The site on ribosome-binding factor A from Gemella posed a problem of mixed chemistry. Acidic and basic side chains lay interspersed with exposed hydrophobic groups across an N-terminal helix, a stretch of β-sheet and the adjoining loops, so a binder had to cover nonpolar surface while accommodating charges of both signs.

Target sequence: MSELRVNRLAEQIKKEITYVLATKVKNHDLGFVTVTEVALTGDYSQAKVFYTVLGGEREKEKTKEAFKKIKGFVKSEVAKKIKIRKFPELIFQYDTTAEYALHIESLIASVSKKENNEE

Starting antibody Fv: VH: EVQLVESGGGLVQPGGSLRLSCAASGFTLSNYNMNWVRQAPGKGLEWVGEIEAEFFGSTTHYAESVKGRFTISRDDSKNSLYLQMNSLKTEDTAVYYCARLHGSRQEILRGRVQRDPWGQGTTVTVSS VL: DIVMTQTPLSLSVTPGQPASISCKSSQSLVDEDGYTYFNWVLQKPGQSPQRLIYEVSNRVSGVPDRFSGSGSGTDFTLKISRVEAEDVGVYYCMQSMDLYTFGQGTKLEIK

Co-folded model of the target and the binder:
Amino acid sequence: MSELRVNRLAEQIKKEITYVLATKVKNHDLGFVTVTEVALTGDYSQAKVFYTVLGGEREKEKTKEAFKKIKGFVKSEVAKKIKIRKFPELIFQYDTTAEYALHIESLIASVSKKENNEE
Amino acid sequence: EVQLVESGGGLVQPGGSLRLSCAASGFTLSNYNMNWVRQAPGKGLEWVGEIEAEFFGSTTHYAESVKGRFTISRDDSKNSLYLQMNSLKTEDTAVYYCARLHGSRQEILRGRVQRDPWGQGTTVTVSS
Amino acid sequence: DIVMTQTPLSLSVTPGQPASISCKSSQSLVDEDGYTYFNWVLQKPGQSPQRLIYEVSNRVSGVPDRFSGSGSGTDFTLKISRVEAEDVGVYYCMQSMDLYTFGQGTKLEIK
Repeated sequence: MSELRVNRLAEQIKKEITYVLATKVKNHDLGFVTVTEVALTGDYSQAKVFYTVLGGEREKEKTKEAFKKIKGFVKSEVAKKIKIRKFPELIFQYDTTAEYALHIESLIASVSKKENNEE
Repeated sequence: EVQLVESGGGLVQPGGSLRLSCAASGFTLSNYNMNWVRQAPGKGLEWVGEIEAEFFGSTTHYAESVKGRFTISRDDSKNSLYLQMNSLKTEDTAVYYCARLHGSRQEILRGRVQRDPWGQGTTVTVSS
Repeated sequence: DIVMTQTPLSLSVTPGQPASISCKSSQSLVDEDGYTYFNWVLQKPGQSPQRLIYEVSNRVSGVPDRFSGSGSGTDFTLKISRVEAEDVGVYYCMQSMDLYTFGQGTKLEIK
């Protein structure tokens, strides 16, 4: 099995999840969600679905709770389109990559202030 | 805690046969793509073949140098991988490793990248 | 079949000095999404091989930051900024796009 074939499957799952969330989910608390990446675990038992949502902490919590309610439905709808022996369990995770980048910039700024204060 | 242990190596004459075993612990072998890699004395690594995870239908692939002579199989009840080697040649003399070489791209990129499990190797000597 | 060609095949380095290993693939290792299926593998004396670098430049957990990978498409480089005694062994490039192919290996020794 080539890594290429595995990665193409993950991209196909990402596309189908995105479509289902945009067109078939009616949960008000989901919010404006963007799926950023799908990562299959090494044993293919789980698909980690990374997402962002528009808004602050309140919106993040609403979206998190909404995913708990809809993940079974989303898995069922995507499994209809992707023919594999056993469709993986969906694990929705907030994508902290952007928040981590902002945190690192904040730490760099605080170090710069410390250097300037040594005068 | 993930371990792979090869066995079954030994001395065999050209034209002979030998079956190598690889016992896995700490994971379910049939869930992963599994590979055989060999290293002739004083030489580099050579990929030998693969059996795909059951998820992908357990399809096998072989290097051209061994195709038609070697067969990879798996026994799920023993959590064991096998390499059946037939019509052995002196150039098949090597240390043979079993390895679980990778998962998905995202497992590598987004998770903590763990070491690939390799066994310690088993030595096959094909000599008159 | 994808052929991986390493240079040099042997390298003798004074401790603390840099080392550089090149690898060329017979075809592009980049997919339509920009992922590059190129890896570096190290086999230390008396040990089984272990992946050192994945997707060109990413270190496996526990690999010191003196190891860096770079390159694109078909041309790749592994650099060790300051060679230490523990770095001795044989370095292989490996493609993972279409099954697996290893380079010939580069033996790194300390002078």

All structures and outcomes here are computed predictions, with no affinity measurements behind them. Binder residues carry H: for the heavy chain or L: for the light chain, target residues have no prefix, and numbering is sequential along each chain. Each step was made on, and compared with, the best design so far, called the template.

Step 1 made the swap H:Q106→E in CDR-H3, where the glutamine lay against E37, V38 and A39. The swap was predicted to be beneficial and entered the template. The glutamate met T41 and formed a salt bridge with K48, while H:L109 settled against E37 and H:R110 lost its bridges to E37 and D95. Pairing a carboxylate with the lysine probably supplied the gain.

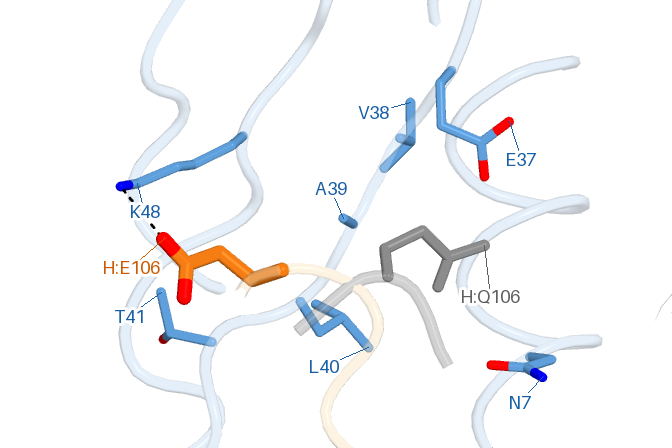
H:Q106→E beside A39, T41 and K48, with the old side chain gray, the new one orange and target residues blue. Each close-up shows one of several predicted models, with close polar atoms joined by dashes; some don't hold up in repeat predictions, and the text doesn't count them.

Step 2 combined H:G103→I/L:D33→Y. The CDR-H3 glycine had only grazed E3, and the CDR-L1 aspartate sat close to the similarly charged E11. This pair was predicted to be beneficial and was carried forward. The tyrosine rested on R8 and E11, the isoleucine still hardly reached E3, and L:R51 lost its salt bridge to E3. Relief of repulsion near E11 seemed the likeliest cause, although neither swap was made alone.

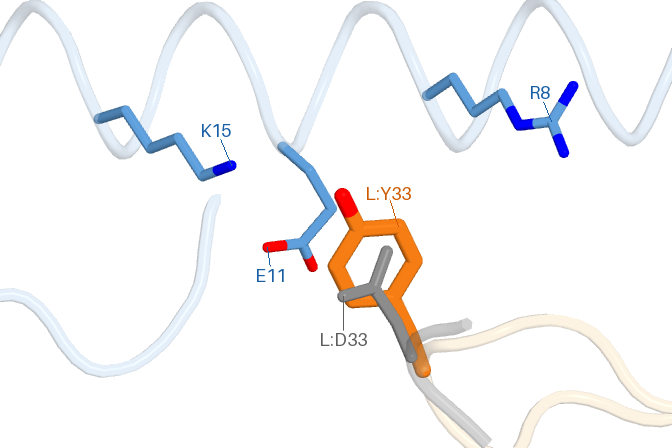
L:D33→Y with R8, E11 and K15.

In step 3, H:G57→L/H:R105→S replaced a CDR-H2 glycine that brushed R85 and a CDR-H3 arginine that contacted N7 and A39 and paired with E37. The prediction was strongly deleterious, and the template stood. The leucine leaned on R85, and the serine touched A39 and hydrogen-bonded to the L40 backbone. Losing the E37 salt bridge may have been costly, but so may replacing a flexible loop glycine.

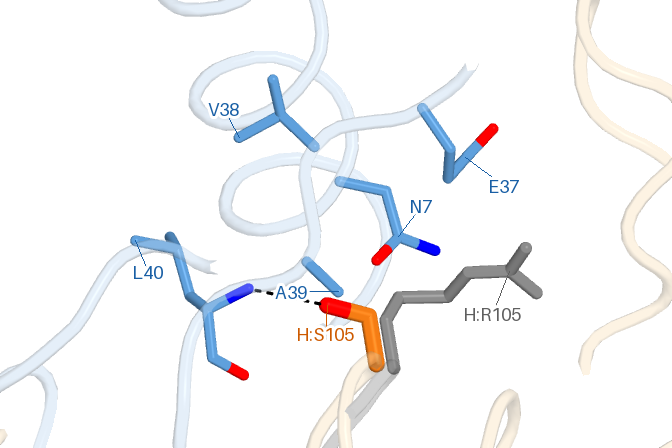
H:R105→S with N7, E37, A39 and L40.

Step 4, H:E106→D, shortened the acid that contacted A39 and T41, bridged to K48 and shared a backbone hydrogen bond with L40. Predicted to be neutral, it was not adopted. Aspartate kept all but the A39 contact, and H:E54 gained a salt bridge to R85. Side-chain length apparently mattered little while the charge still reached K48.

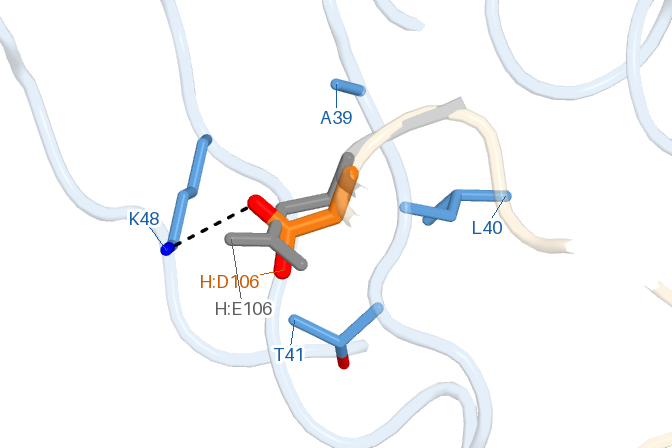
H:E106→D with A39, L40, T41 and K48.

Step 5 introduced L:Y100→L in CDR-L3, removing a tyrosine hydrogen-bonded to E3. The change was predicted to be beneficial, and this variant became the template. Leucine made no persistent target contact, but E3 gained a hydrogen bond from H:H102 and a backbone bond with L:S96, and L:Y37 came against N7. The benefit was probably indirect, with the smaller residue letting its neighbors fit around the helix.

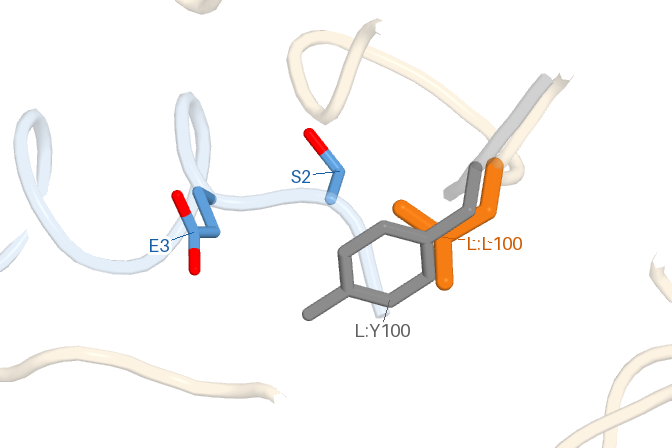
L:Y100→L with S2 and E3.

Step 6, H:S104→A, took the hydroxyl from a CDR-H3 serine resting on T41. The effect was predicted to be neutral, and serine stayed. Alanine touched T41 as well, suggesting that the hydroxyl contributed little.

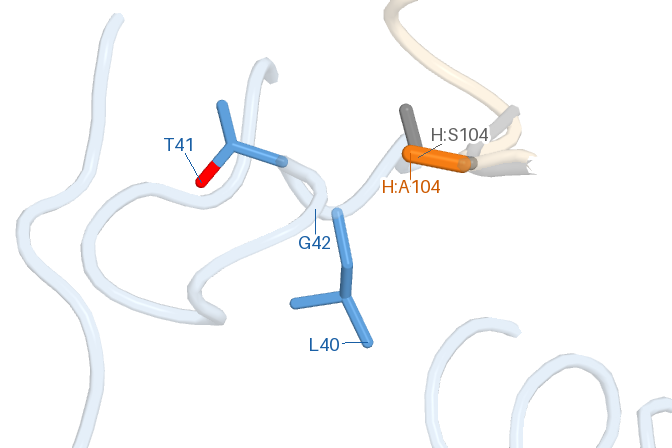
H:S104→A with L40, T41 and G42, the old binder overlaid on the new pose.

Step 7 paired L:Y33→I/L:D98→L. The tyrosine had covered R8 and E11, whereas the CDR-L3 aspartate only skimmed M1 and S2. Together the swaps were predicted to be neutral, leaving the template unchanged. Isoleucine contacted only E11, and leucine remained at the fringe, near S2 and L4. L:Y35 gained a hydrogen bond to E37, while L:Y37 lost its packing against N7. An aromatic ring thus seemed dispensable at L:33, where avoiding a negative charge may have been enough.

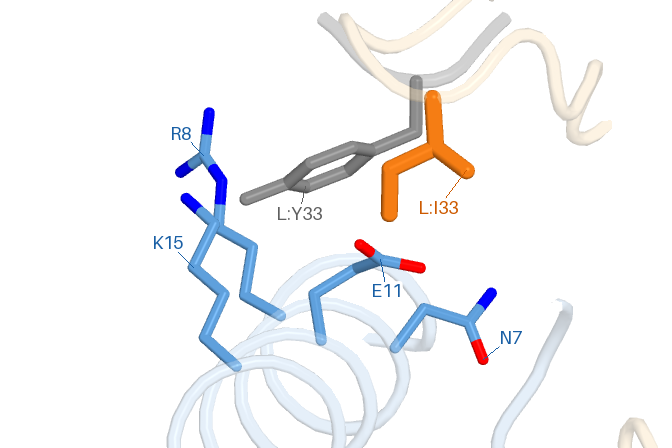
L:Y33→I with N7, R8, E11 and K15.

Step 8 made H:E106→M at the glutamate that lay along A39 to T41 and paired with K48. This swap was predicted to be deleterious and was dropped. Methionine preserved the L40 backbone bond and contacted A39, L40, T41 and K48, but could form no salt bridge; the H:H102 hydrogen bond to E3 also disappeared. Taken with the glutamine and aspartate variants, this pointed to negative charge as the useful property here.

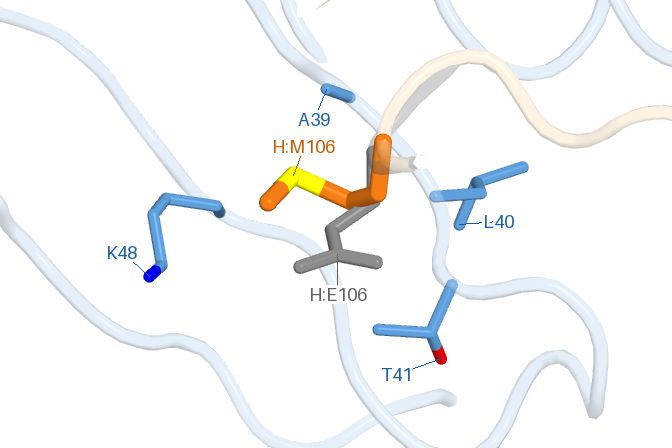
H:E106→M with A39, L40, T41 and K48.

In step 9, H:F56→Y/L:S96→N altered a CDR-H2 ring nestled among M1, V6, L9 and Y44, and a CDR-L3 serine that held E3 through both backbone and side chain. The combination was predicted to be deleterious and was not kept. Tyrosine retained the ring's partners, but asparagine lost the side-chain hydrogen bond, and packing lapsed between H:H102 and V6 and between L:Y37 and N7. Either a poorer fit at E3 or a hydroxyl in nonpolar surroundings could have been responsible.

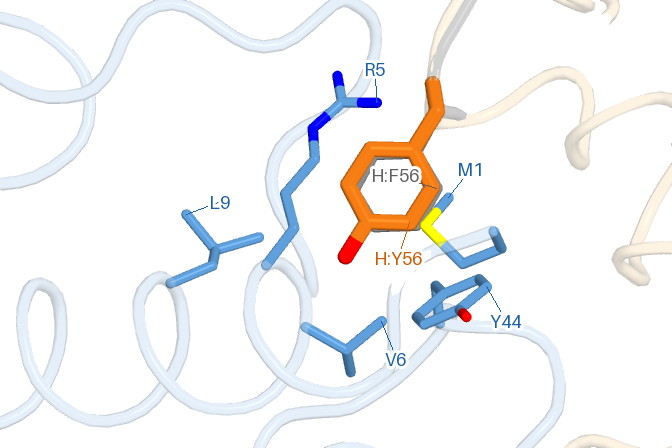
H:F56→Y with M1, V6, L9 and Y44.

Step 10 applied L:D98→L alone, at the aspartate marginally in reach of M1 and S2. The prediction was neutral, so the template was retained. Leucine only grazed S2 and L4, consistent with a peripheral position and with the reading that L:Y33→I had also mattered little in step 7.

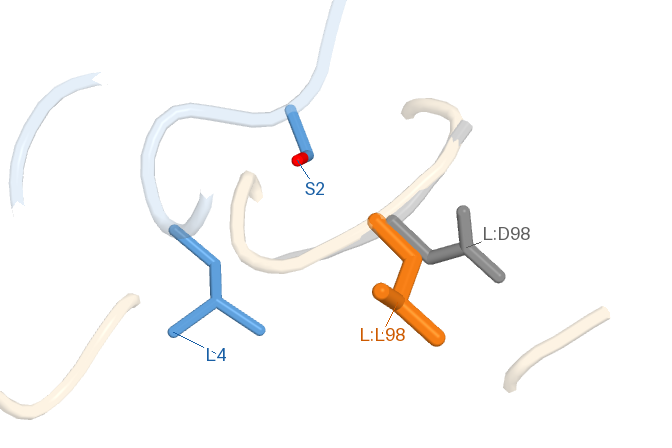
L:D98→L with S2 and L4.

Step 11 introduced H:N31→Y/H:H102→Y. The CDR-H1 asparagine lay against D43, and the CDR-H3 histidine touched V6 and hydrogen-bonded to E3 and Y44. A deleterious effect was predicted, and both swaps were discarded. H:Y31 still met D43, while H:Y102 contacted E3, V6, G42 and Y44 without the histidine's hydrogen bonds. Their loss was a plausible cause, though the pairing left the attribution open.

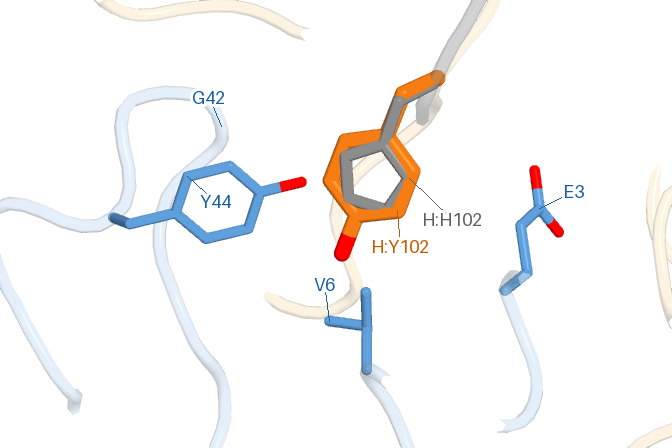
H:H102→Y with E3, V6, G42 and Y44.

Step 12, H:I103→V, trimmed a side chain that scarcely reached E3. It was predicted to be neutral, and isoleucine remained. Valine made a hydrogen bond to E3 through its backbone, and the missing methyl group appeared unimportant.

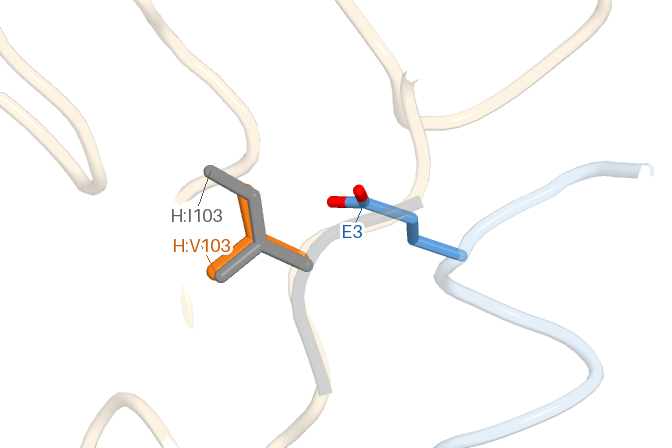
H:I103→V with E3.

Step 13 made H:I103→L/H:S104→E, changing the same isoleucine near E3 and the adjacent serine on T41. The pair was predicted to be deleterious and was set aside. Leucine stayed at the edge of E3, while glutamate left T41 and only brushed G42. Farther off, H:Y32 parted from D43, H:F56 parted from L9, and H:N33 lost its hydrogen bond to Y44. A long, charged residue probably fitted poorly where serine or alanine had sufficed, although leucine may have contributed.

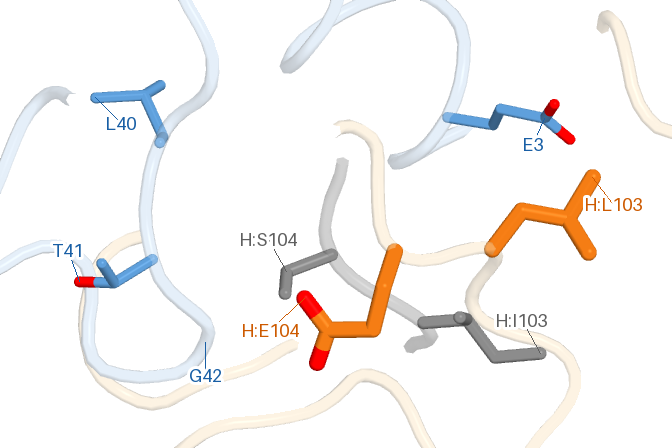
H:I103→L/H:S104→E with E3, L40, T41 and G42.

In step 14, H:R110→L/L:E32→D removed a CDR-H3 positive charge close to K48 and shortened a CDR-L1 glutamate bridged to R8. The outcome was predicted to be deleterious, and the template held. Neither new residue kept a stable target contact. H:N33 lost its hold on M1 and Y44, and H:H102 its hydrogen bond to E3. These combined losses may have outweighed any relief of repulsion, but neither swap could be singled out.

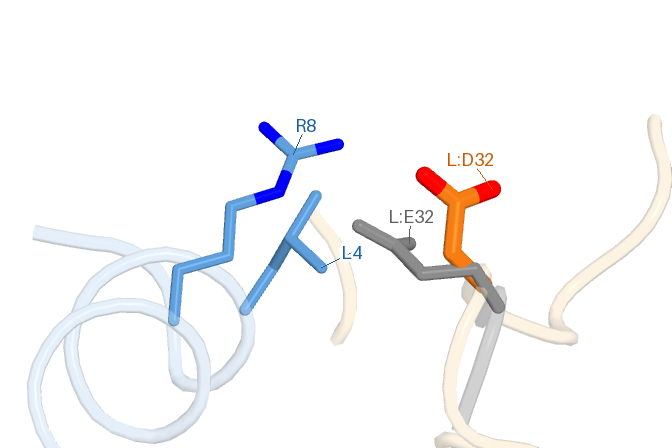
L:E32→D with L4 and R8.

Step 15, H:N31→D, replaced the amide lying against D43 with an acid. The swap was predicted to be neutral and was not taken up. Aspartate stayed against D43 despite their like charges, and L:Y37 lost its packing on N7. The contacts did not explain the absence of a penalty.

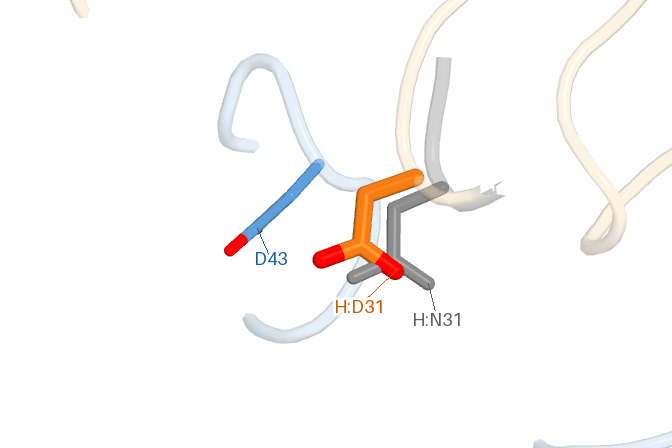
H:N31→D with D43.

Step 16 combined H:N33→D/L:E32→Q. The CDR-H1 asparagine touched M1 and hydrogen-bonded to Y44, and the glutamate paired with R8. The predicted effect was neutral, and neither swap was kept. Aspartate preserved the asparagine's contacts, while glutamine lost touch with the target; the H:H102 bond to E3 and L:Y37 packing on N7 also went. Unless the aspartate compensated, neither the R8 bridge nor that E3 bond was essential, so their loss alone seemed unlikely to explain step 14.

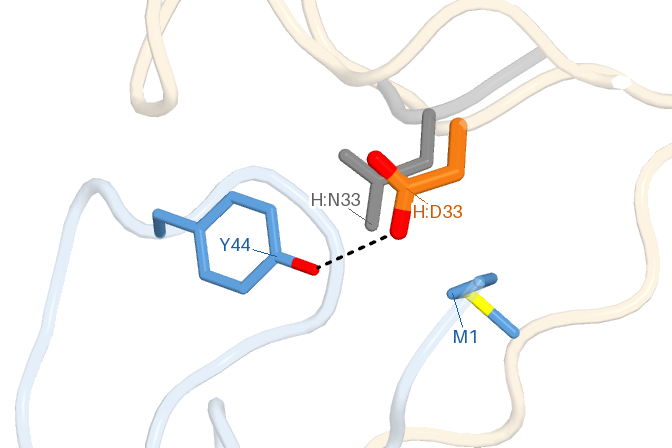
H:N33→D with M1 and Y44.

The best design was the template from step 5, carrying H:Q106→E/H:G103→I/L:D33→Y/L:Y100→L. Together these swaps were predicted to be strongly beneficial relative to the start, and the interface was modelled with confidence.

Final design: VH: EVQLVESGGGLVQPGGSLRLSCAASGFTLSNYNMNWVRQAPGKGLEWVGEIEAEFFGSTTHYAESVKGRFTISRDDSKNSLYLQMNSLKTEDTAVYYCARLHISREEILRGRVQRDPWGQGTTVTVSS VL: DIVMTQTPLSLSVTPGQPASISCKSSQSLVDEYGYTYFNWVLQKPGQSPQRLIYEVSNRVSGVPDRFSGSGSGTDFTLKISRVEAEDVGVYYCMQSMDLLTFGQGTKLEIK

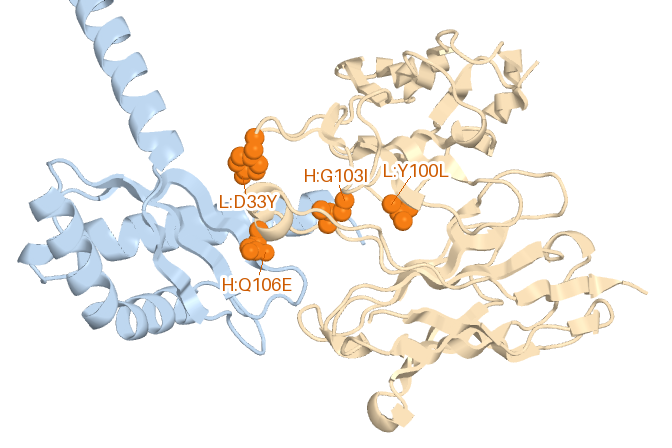
The whole final complex, with the target pale blue, the binder pale orange and side chains that differ from the start as orange spheres.

Overall, the predictions favored an acid of either length at H:106 facing K48, an uncharged residue such as tyrosine or isoleucine at L:33 beside E11, and leucine over tyrosine at L:100. In the model, H:F55 and H:F56 covered the nonpolar patch around L9 and Y44, and H:E50 and H:E52 engaged M1 and R5, respectively. Paired swaps suggested, less firmly, keeping phenylalanine at H:56, glycine at H:57, arginine at H:105 for E37, a small residue at H:104, and the compact hydrogen-bonding side chains of H:H102 and L:S96 around E3. Some variation was tolerated at H:31, H:103 and L:98. The predictions argued against an uncharged H:106 and, more tentatively, against an acid beside E11, added bulk at H:102, H:104 or L:96, and the combination H:R110→L/L:E32→D.